# Designing a minibinder for a bacterial HU family DNA-binding protein

Target sequence: MDNNAVVNELSKSMGRDAKDIAALLDGITAIMREKLSAMDSIAIPGFGTFEPIKEDERIQNDLSTGKRLLLPPEITVQFKSSALLRRKISDL

Starting binder: DEEEEEELSEELKEALRKFFEILNEGGKIPLFDGRSGASEKKVERFLKRALIAILKIALAWQKKNS

Backbone model:
Amino acid sequence: MDNNAVVNELSKSMGRDAKDIAALLDGITAIMREKLSAMDSIAIPGFGTFEPIKEDERIQNDLSTGKRLLLPPEITVQFKSSALLRRKISDL
Amino acid sequence: DEEEEEELSEELKEALRKFFEILNEGGKIPLFDGRSGASEKKVERFLKRALIAILKIALAWQKKNS
Repeated sequence: MDNNAVVNELSKSMGRDAKDIAALLDGITAIMREKLSAMDSIAIPGFGTFEPIKEDERIQNDLSTGKRLLLPPEITVQFKSSALLRRKISDL
Repeated sequence: DEEEEEELSEELKEALRKFFEILNEGGKIPLFDGRSGASEKKVERFLKRALIAILKIALAWQKKNS
């Protein structure tokens, strides 16, 4: 999907300048990243939830060198569809 | 009435397919509490693409309901 198409459609629907819409999308993206980094879920009613999953710091043995590597903590993002969304998808 | 609800617009179907493609590509993105240049860029790209796909789905739904 092209970013310009969504921005233009929202601009028409809301009566706002496309630059303002684009800036809002960037701001929302930053907020989503901040929430997920803080281990907060992002729920979209009727659609689904973005859930953060924290993986703790761990040690991995590097078989090729025989050295131990310290892997940093990671947060991964999972999306869980709502029952309503899953029902709509099954109609595809 | 039920047939009308069962027939999603082609626009809505495509938006849903794209959204789930994005989830498959970036469902596991490393996030850190500290600075992370490359990982931060990947996370921002994933989240922005996902947000845009969600908005396209919402717009397609809004048009069907109005």

All structures and binding outcomes here come from computation rather than measurement.

## The two helices and their connecting loop

Step 1. What do F20M, L23W and G27S do in binder helix 1?

Result: Predicted affinity is about the same, so the starting design remains the incumbent, the best so far. W23 extends beyond target F79 to F50, V77 and Q78, but M20 gives up target I89, and S27 lacks glycine's backbone hydrogen bond to target V77. Gains and losses may cancel.

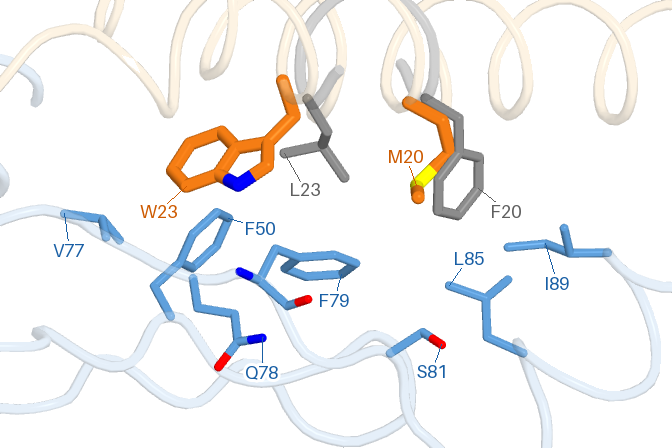
L23W and F20M near target F50, F79 and I89, with old side chains gray, new ones orange and target residues blue. The close-ups each come from a single predicted structure, whose polar contacts are dashed; only those that persist from model to model count as bonds in the text.

Step 2. How do the loop mutations L31I and F32R fare with K64A in helix 2?

Result: They leave predicted affinity essentially unchanged. I31 keeps the backbone hydrogen bond to target I75 while trading target L36 and V77 for S37. Binder position 32 only grazes the target before and after, and 64 has no lasting contact.

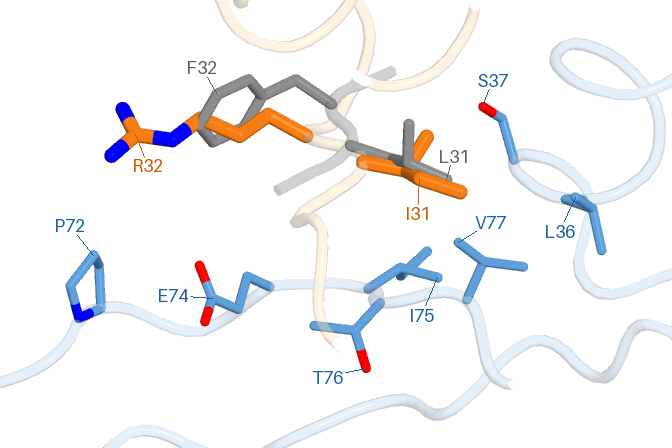
L31I and F32R beside target L36, S37, P72 and I75.

Step 3. Does I52F in helix 2 matter on its own?

Result: Predicted affinity hardly moves. The larger ring keeps target N3 and V6 and adds V7 and L25, while binder F19 loses target F47 and F50.

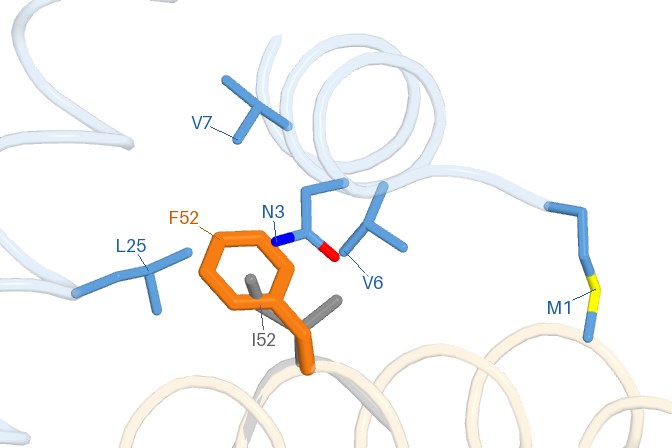
I52F among target N3, V6, V7 and L25.

Step 4. What follows from L55V, K56L and I57L in helix 2?

Result: Predicted affinity stays level. V55 moves from target V6 to L10, L56 drops target M1, and L57 adds target L85 and K88 to F47. The binder shifts, and its F19 leaves target F47, F50 and F79, perhaps offsetting the new packing.

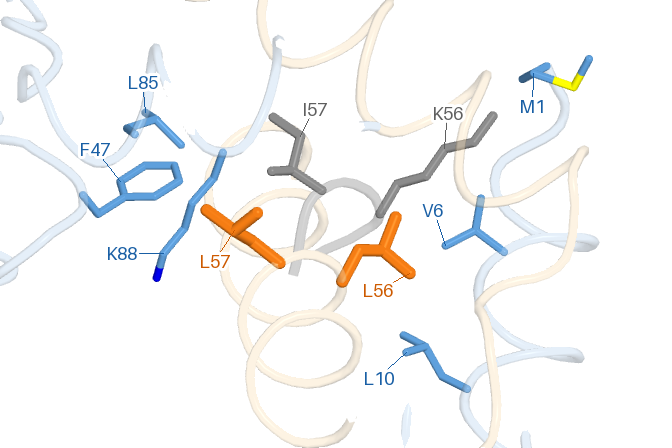
I57L and K56L with target M1, V6, F47, L85 and K88.

Step 5. What if I52F is paired with L59I, further along helix 2?

Result: The pair matches the incumbent in predicted affinity. F52 sits as in step 3, and I59 adds target M1 and V6 to E9. Binder F19 again loses target F47 and F50.

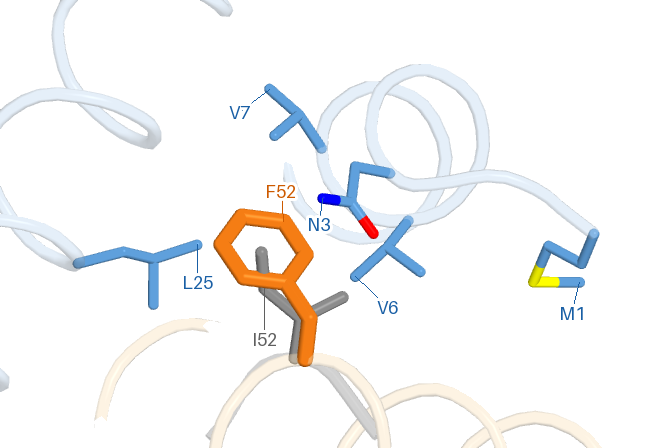
I52F near target M1, V6, V7 and L25.

Step 6. What is the effect of L47D in helix 2?

Result: Predicted affinity is lower. L47 nestles against target M32, R33 and L36, whereas the mutant cannot be placed reliably. The likely cost is putting a charged carboxylate against a largely nonpolar surface, even with an arginine nearby.

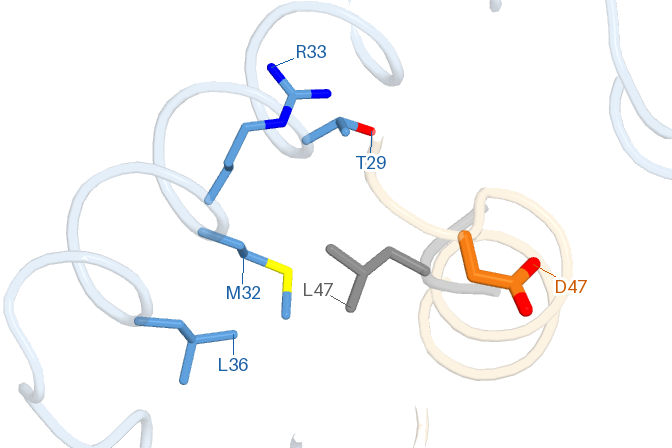
L47D with target T29, M32, R33 and L36.

Step 7. How do P30V and F32R in the loop combine with K64A?

Result: There is no clear change in predicted affinity. V30 rests against target E74 as proline does, and A64 stays out of steady contact. R32 forms a salt bridge to target E74, possibly worth little because water competes for both charges.

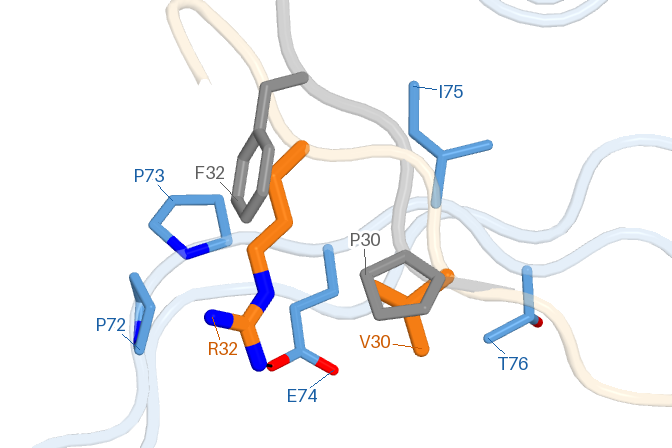
F32R and P30V along target P72, P73 and E74.

Step 8. What do E44Y, I52H and L59T do along helix 2?

Result: Predicted affinity is comparable to the incumbent's. Y44 exchanges a salt bridge with target R33 for hydrogen bonds to D26 and packing against T29 and A30. H52 hydrogen-bonds to target N3 and trades V6 for L25, while T59 merely brushes target E9 and L10. These positions seem to tolerate polar groups.

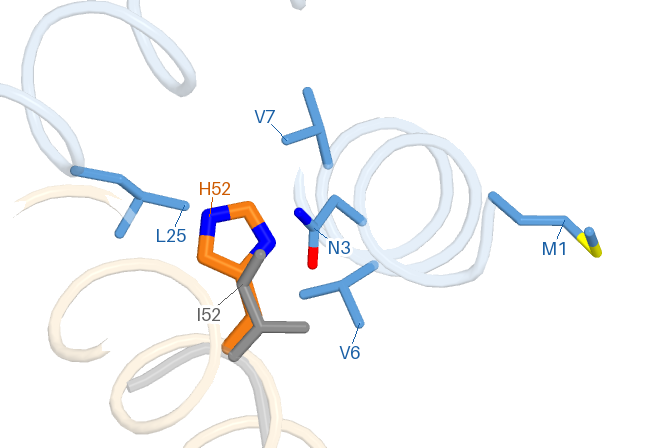
I52H beside target N3, V6 and L25.

## Helix 1 and the target's strands

Step 9. What happens with G27V, near the end of helix 1?

Result: Predicted affinity remains about the same. Valine loses glycine's backbone hydrogen bond to target V77, and the binder repositions. Its F19 leaves the target's phenylalanines, while new hydrogen bonds from binder K13 to target L92 and binder N24 to target Q78 may compensate.

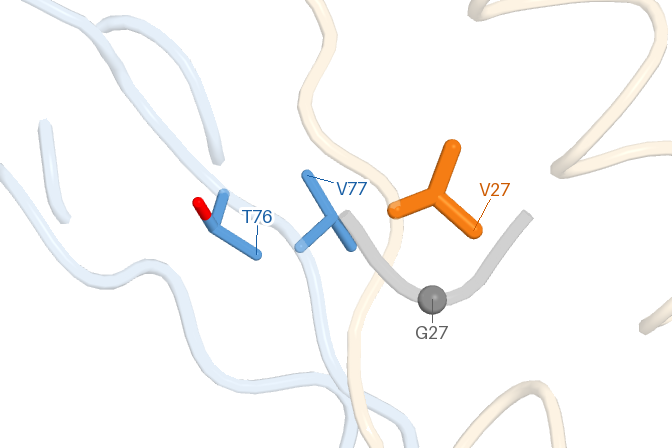
G27V next to target T76 and V77.

Step 10. What about G27N with the loop mutation I29L?

Result: Again, predicted affinity holds steady. N27 also lacks the bond to target V77, suggesting that it is dispensable. L29, like isoleucine, only skims that strand, and binder L16 picks up target I89.

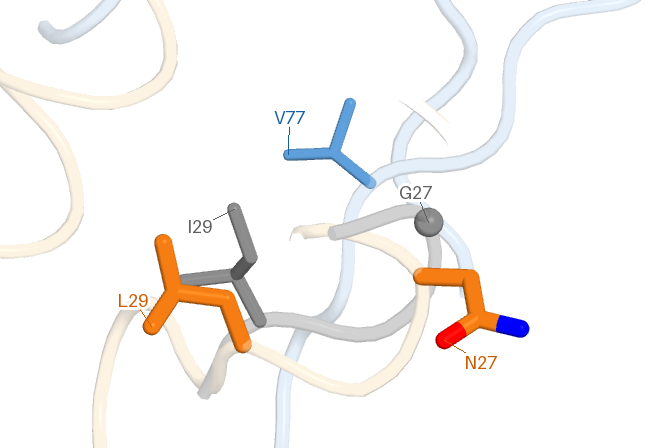
G27N and I29L near target V77.

Step 11. How does L23M in helix 1 fare?

Result: Predicted affinity is higher, and this design becomes the incumbent. M23 keeps target F79 and also reaches F50, probably because a flexible, unbranched side chain can settle against the aromatic rings. Elsewhere, binder L55 gains target L25, while binder L31 and I54 lose target L36 and I44, respectively.

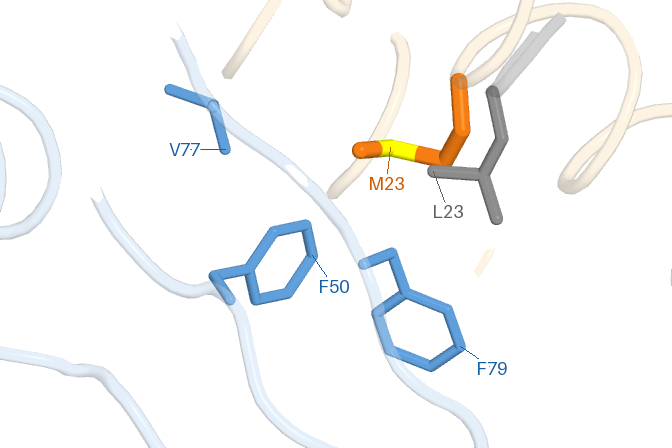
L23M with target F50, V77 and F79.

## The target's helical face and aromatic patch

Step 12. What comes of L51N and I57K in helix 2?

Result: Predicted affinity is far lower. In the incumbent, L51 lies against target L25 and I28, and I57 against target F47. The mutant has no dependable modelled placement. An amide and a charge probably suit these hydrophobic surfaces poorly, though their effects cannot be separated.

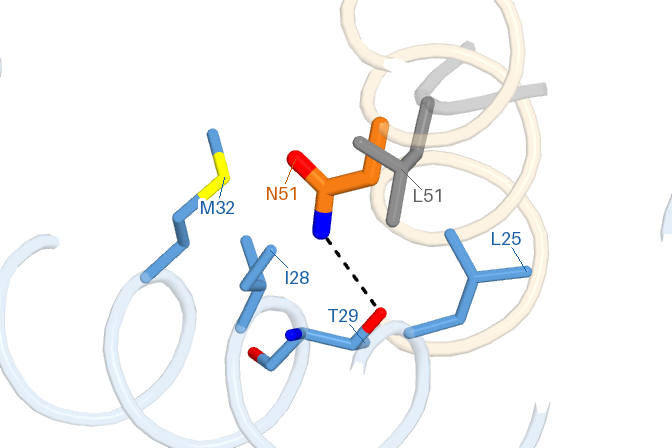
L51N facing target L25, I28, T29 and M32.

Step 13. What does the loop mutation L31P do alongside I52F and L59I?

Result: Little changes in predicted affinity, and the incumbent stays. Binder position 31 moves from target S37 and I75 to P73 and E74, while binder I29 takes up target I75, perhaps covering the gap. F52 and I59 make the contacts seen in step 5.

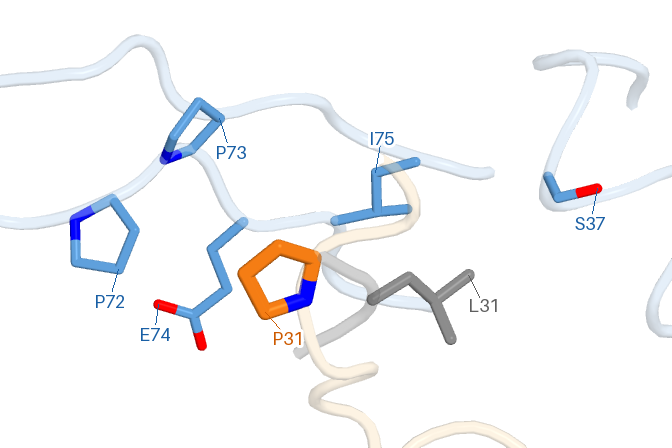
L31P near target S37, P73, E74 and I75.

Step 14. How does the design respond to F19L and G27L in helix 1?

Result: The pair lowers predicted affinity. The incumbent's F19 meets target F47, F50 and F79, and its G27 bonds to target V77; the mutant's placement is uncertain. Since other replacements at 27 are tolerated, losing the aromatic ring is a plausible cause. However, F19L is not tested alone, and earlier steps lose F19 contacts without a net penalty.

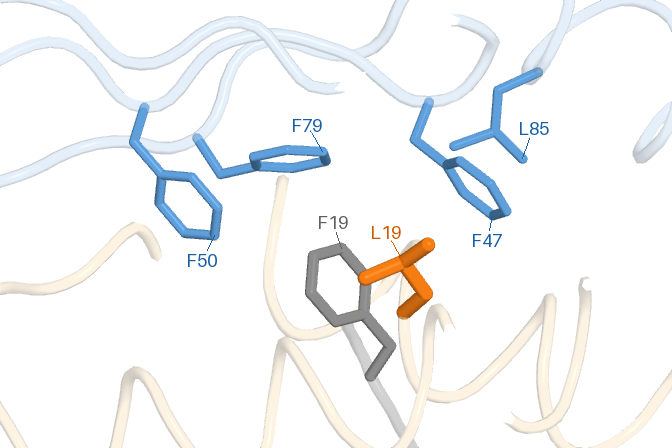
F19L among target F47, F50, F79 and L85.

## The edges of the interface

Step 15. What happens when K13R in helix 1 accompanies I52F?

Result: Predicted affinity is far higher, and both mutations join L23M in the incumbent. R13 lies against target L92 as lysine does, and F52 adds target V7 and L25. Binder L16 gains target I89 and binder L31 gains target L36 and V77, while G27 loses its backbone bond. Earlier designs with I52F show no gain and K13R is never tried alone, so the credit belongs to the pair. The contacts do not explain the size of the effect.

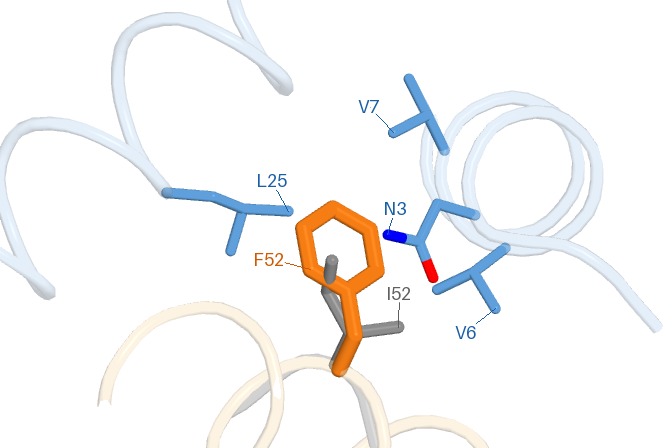
I52F against target N3, V6, V7 and L25.

Step 16. What do K28V in helix 1 and W61F in helix 2 do together?

Result: They make predicted affinity much lower. V28 gains a contact with target E74, and F61 meets target K88 as tryptophan does. The binder's loop contacts rearrange: P30 leaves target E74, and L31 loses target L36 and its backbone hydrogen bond to I75. Binder I29 gains packing and G27 regains its bond, apparently without compensating. The altered loop, the smaller ring at 61, or both could be responsible.

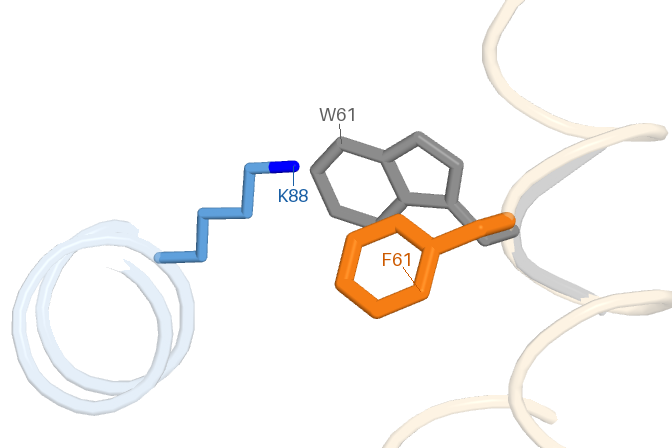
W61F beside target K88.

Step 17. How does S9K in helix 1 fare with E44D and L55Y in helix 2?

Result: Predicted affinity is higher, and all three are carried forward. K9 only just reaches target L92. D44 keeps the salt bridge to target R33 and adds hydrogen bonds to N3 and T29, despite approaching the like-charged D26. Y55 keeps target L10 and trades V6 and L25 for S13 and M14, hydrogen-bonding to S13. The new polar contacts may help, but no mutation is isolated.

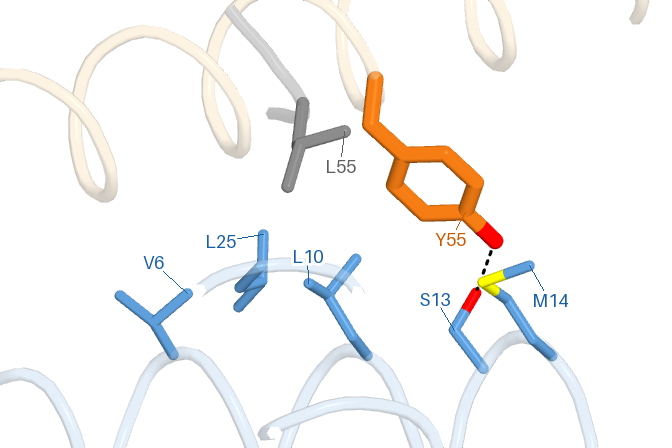
L55Y with target V6, L10, S13, M14 and L25.

## The whole interface

The best design carries S9K, K13R, L23M, E44D, I52F and L55Y, and its predicted affinity is far higher than the starting design's. Its interface is modelled with confidence.

Final binder: DEEEEEELKEELREALRKFFEIMNEGGKIPLFDGRSGASEKKVDRFLKRALFAIYKIALAWQKKNS

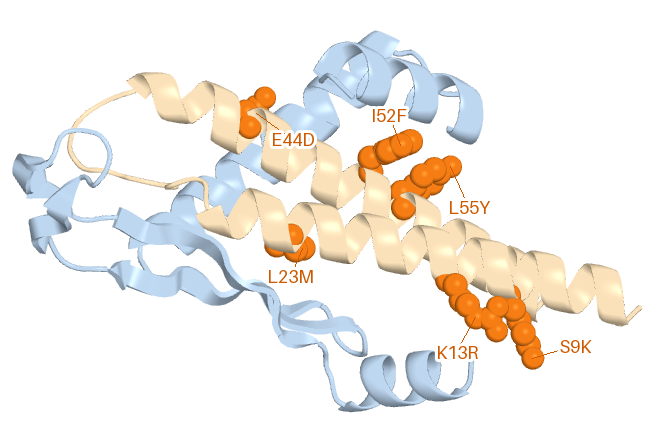
The final complex, with the target pale blue, the binder pale orange and side chains that differ from the start as orange spheres.

The predictions favor a hydrophobic core built from both binder helices. Binder F19, F20, M23, I54 and I57 cover the aromatic patch of target F47, F50 and F79, with methionine at 23 the only gain traced to a single mutation. Binder L47 and L51 supply aliphatic side chains to the helical face around target L25, I28 and M32, and the loop pairs its backbone with target I75.

Around that core, the favored combinations are arginine at 13 with phenylalanine at 52, and lysine at 9 with a short acid at 44 and a hydrogen-bonding aromatic at 55. In the final model, F52 lies against target M1, V6, E9 and L10. Binder positions 27, 32 and 59 appear more permissive.

The predictions argue against an acid at binder position 47, polar or charged replacements at 51 and 57 together, and the pairs F19L with G27L and K28V with W61F. They favor keeping the core nonpolar and placing polar groups at its edges, where the target offers hydrogen-bond partners.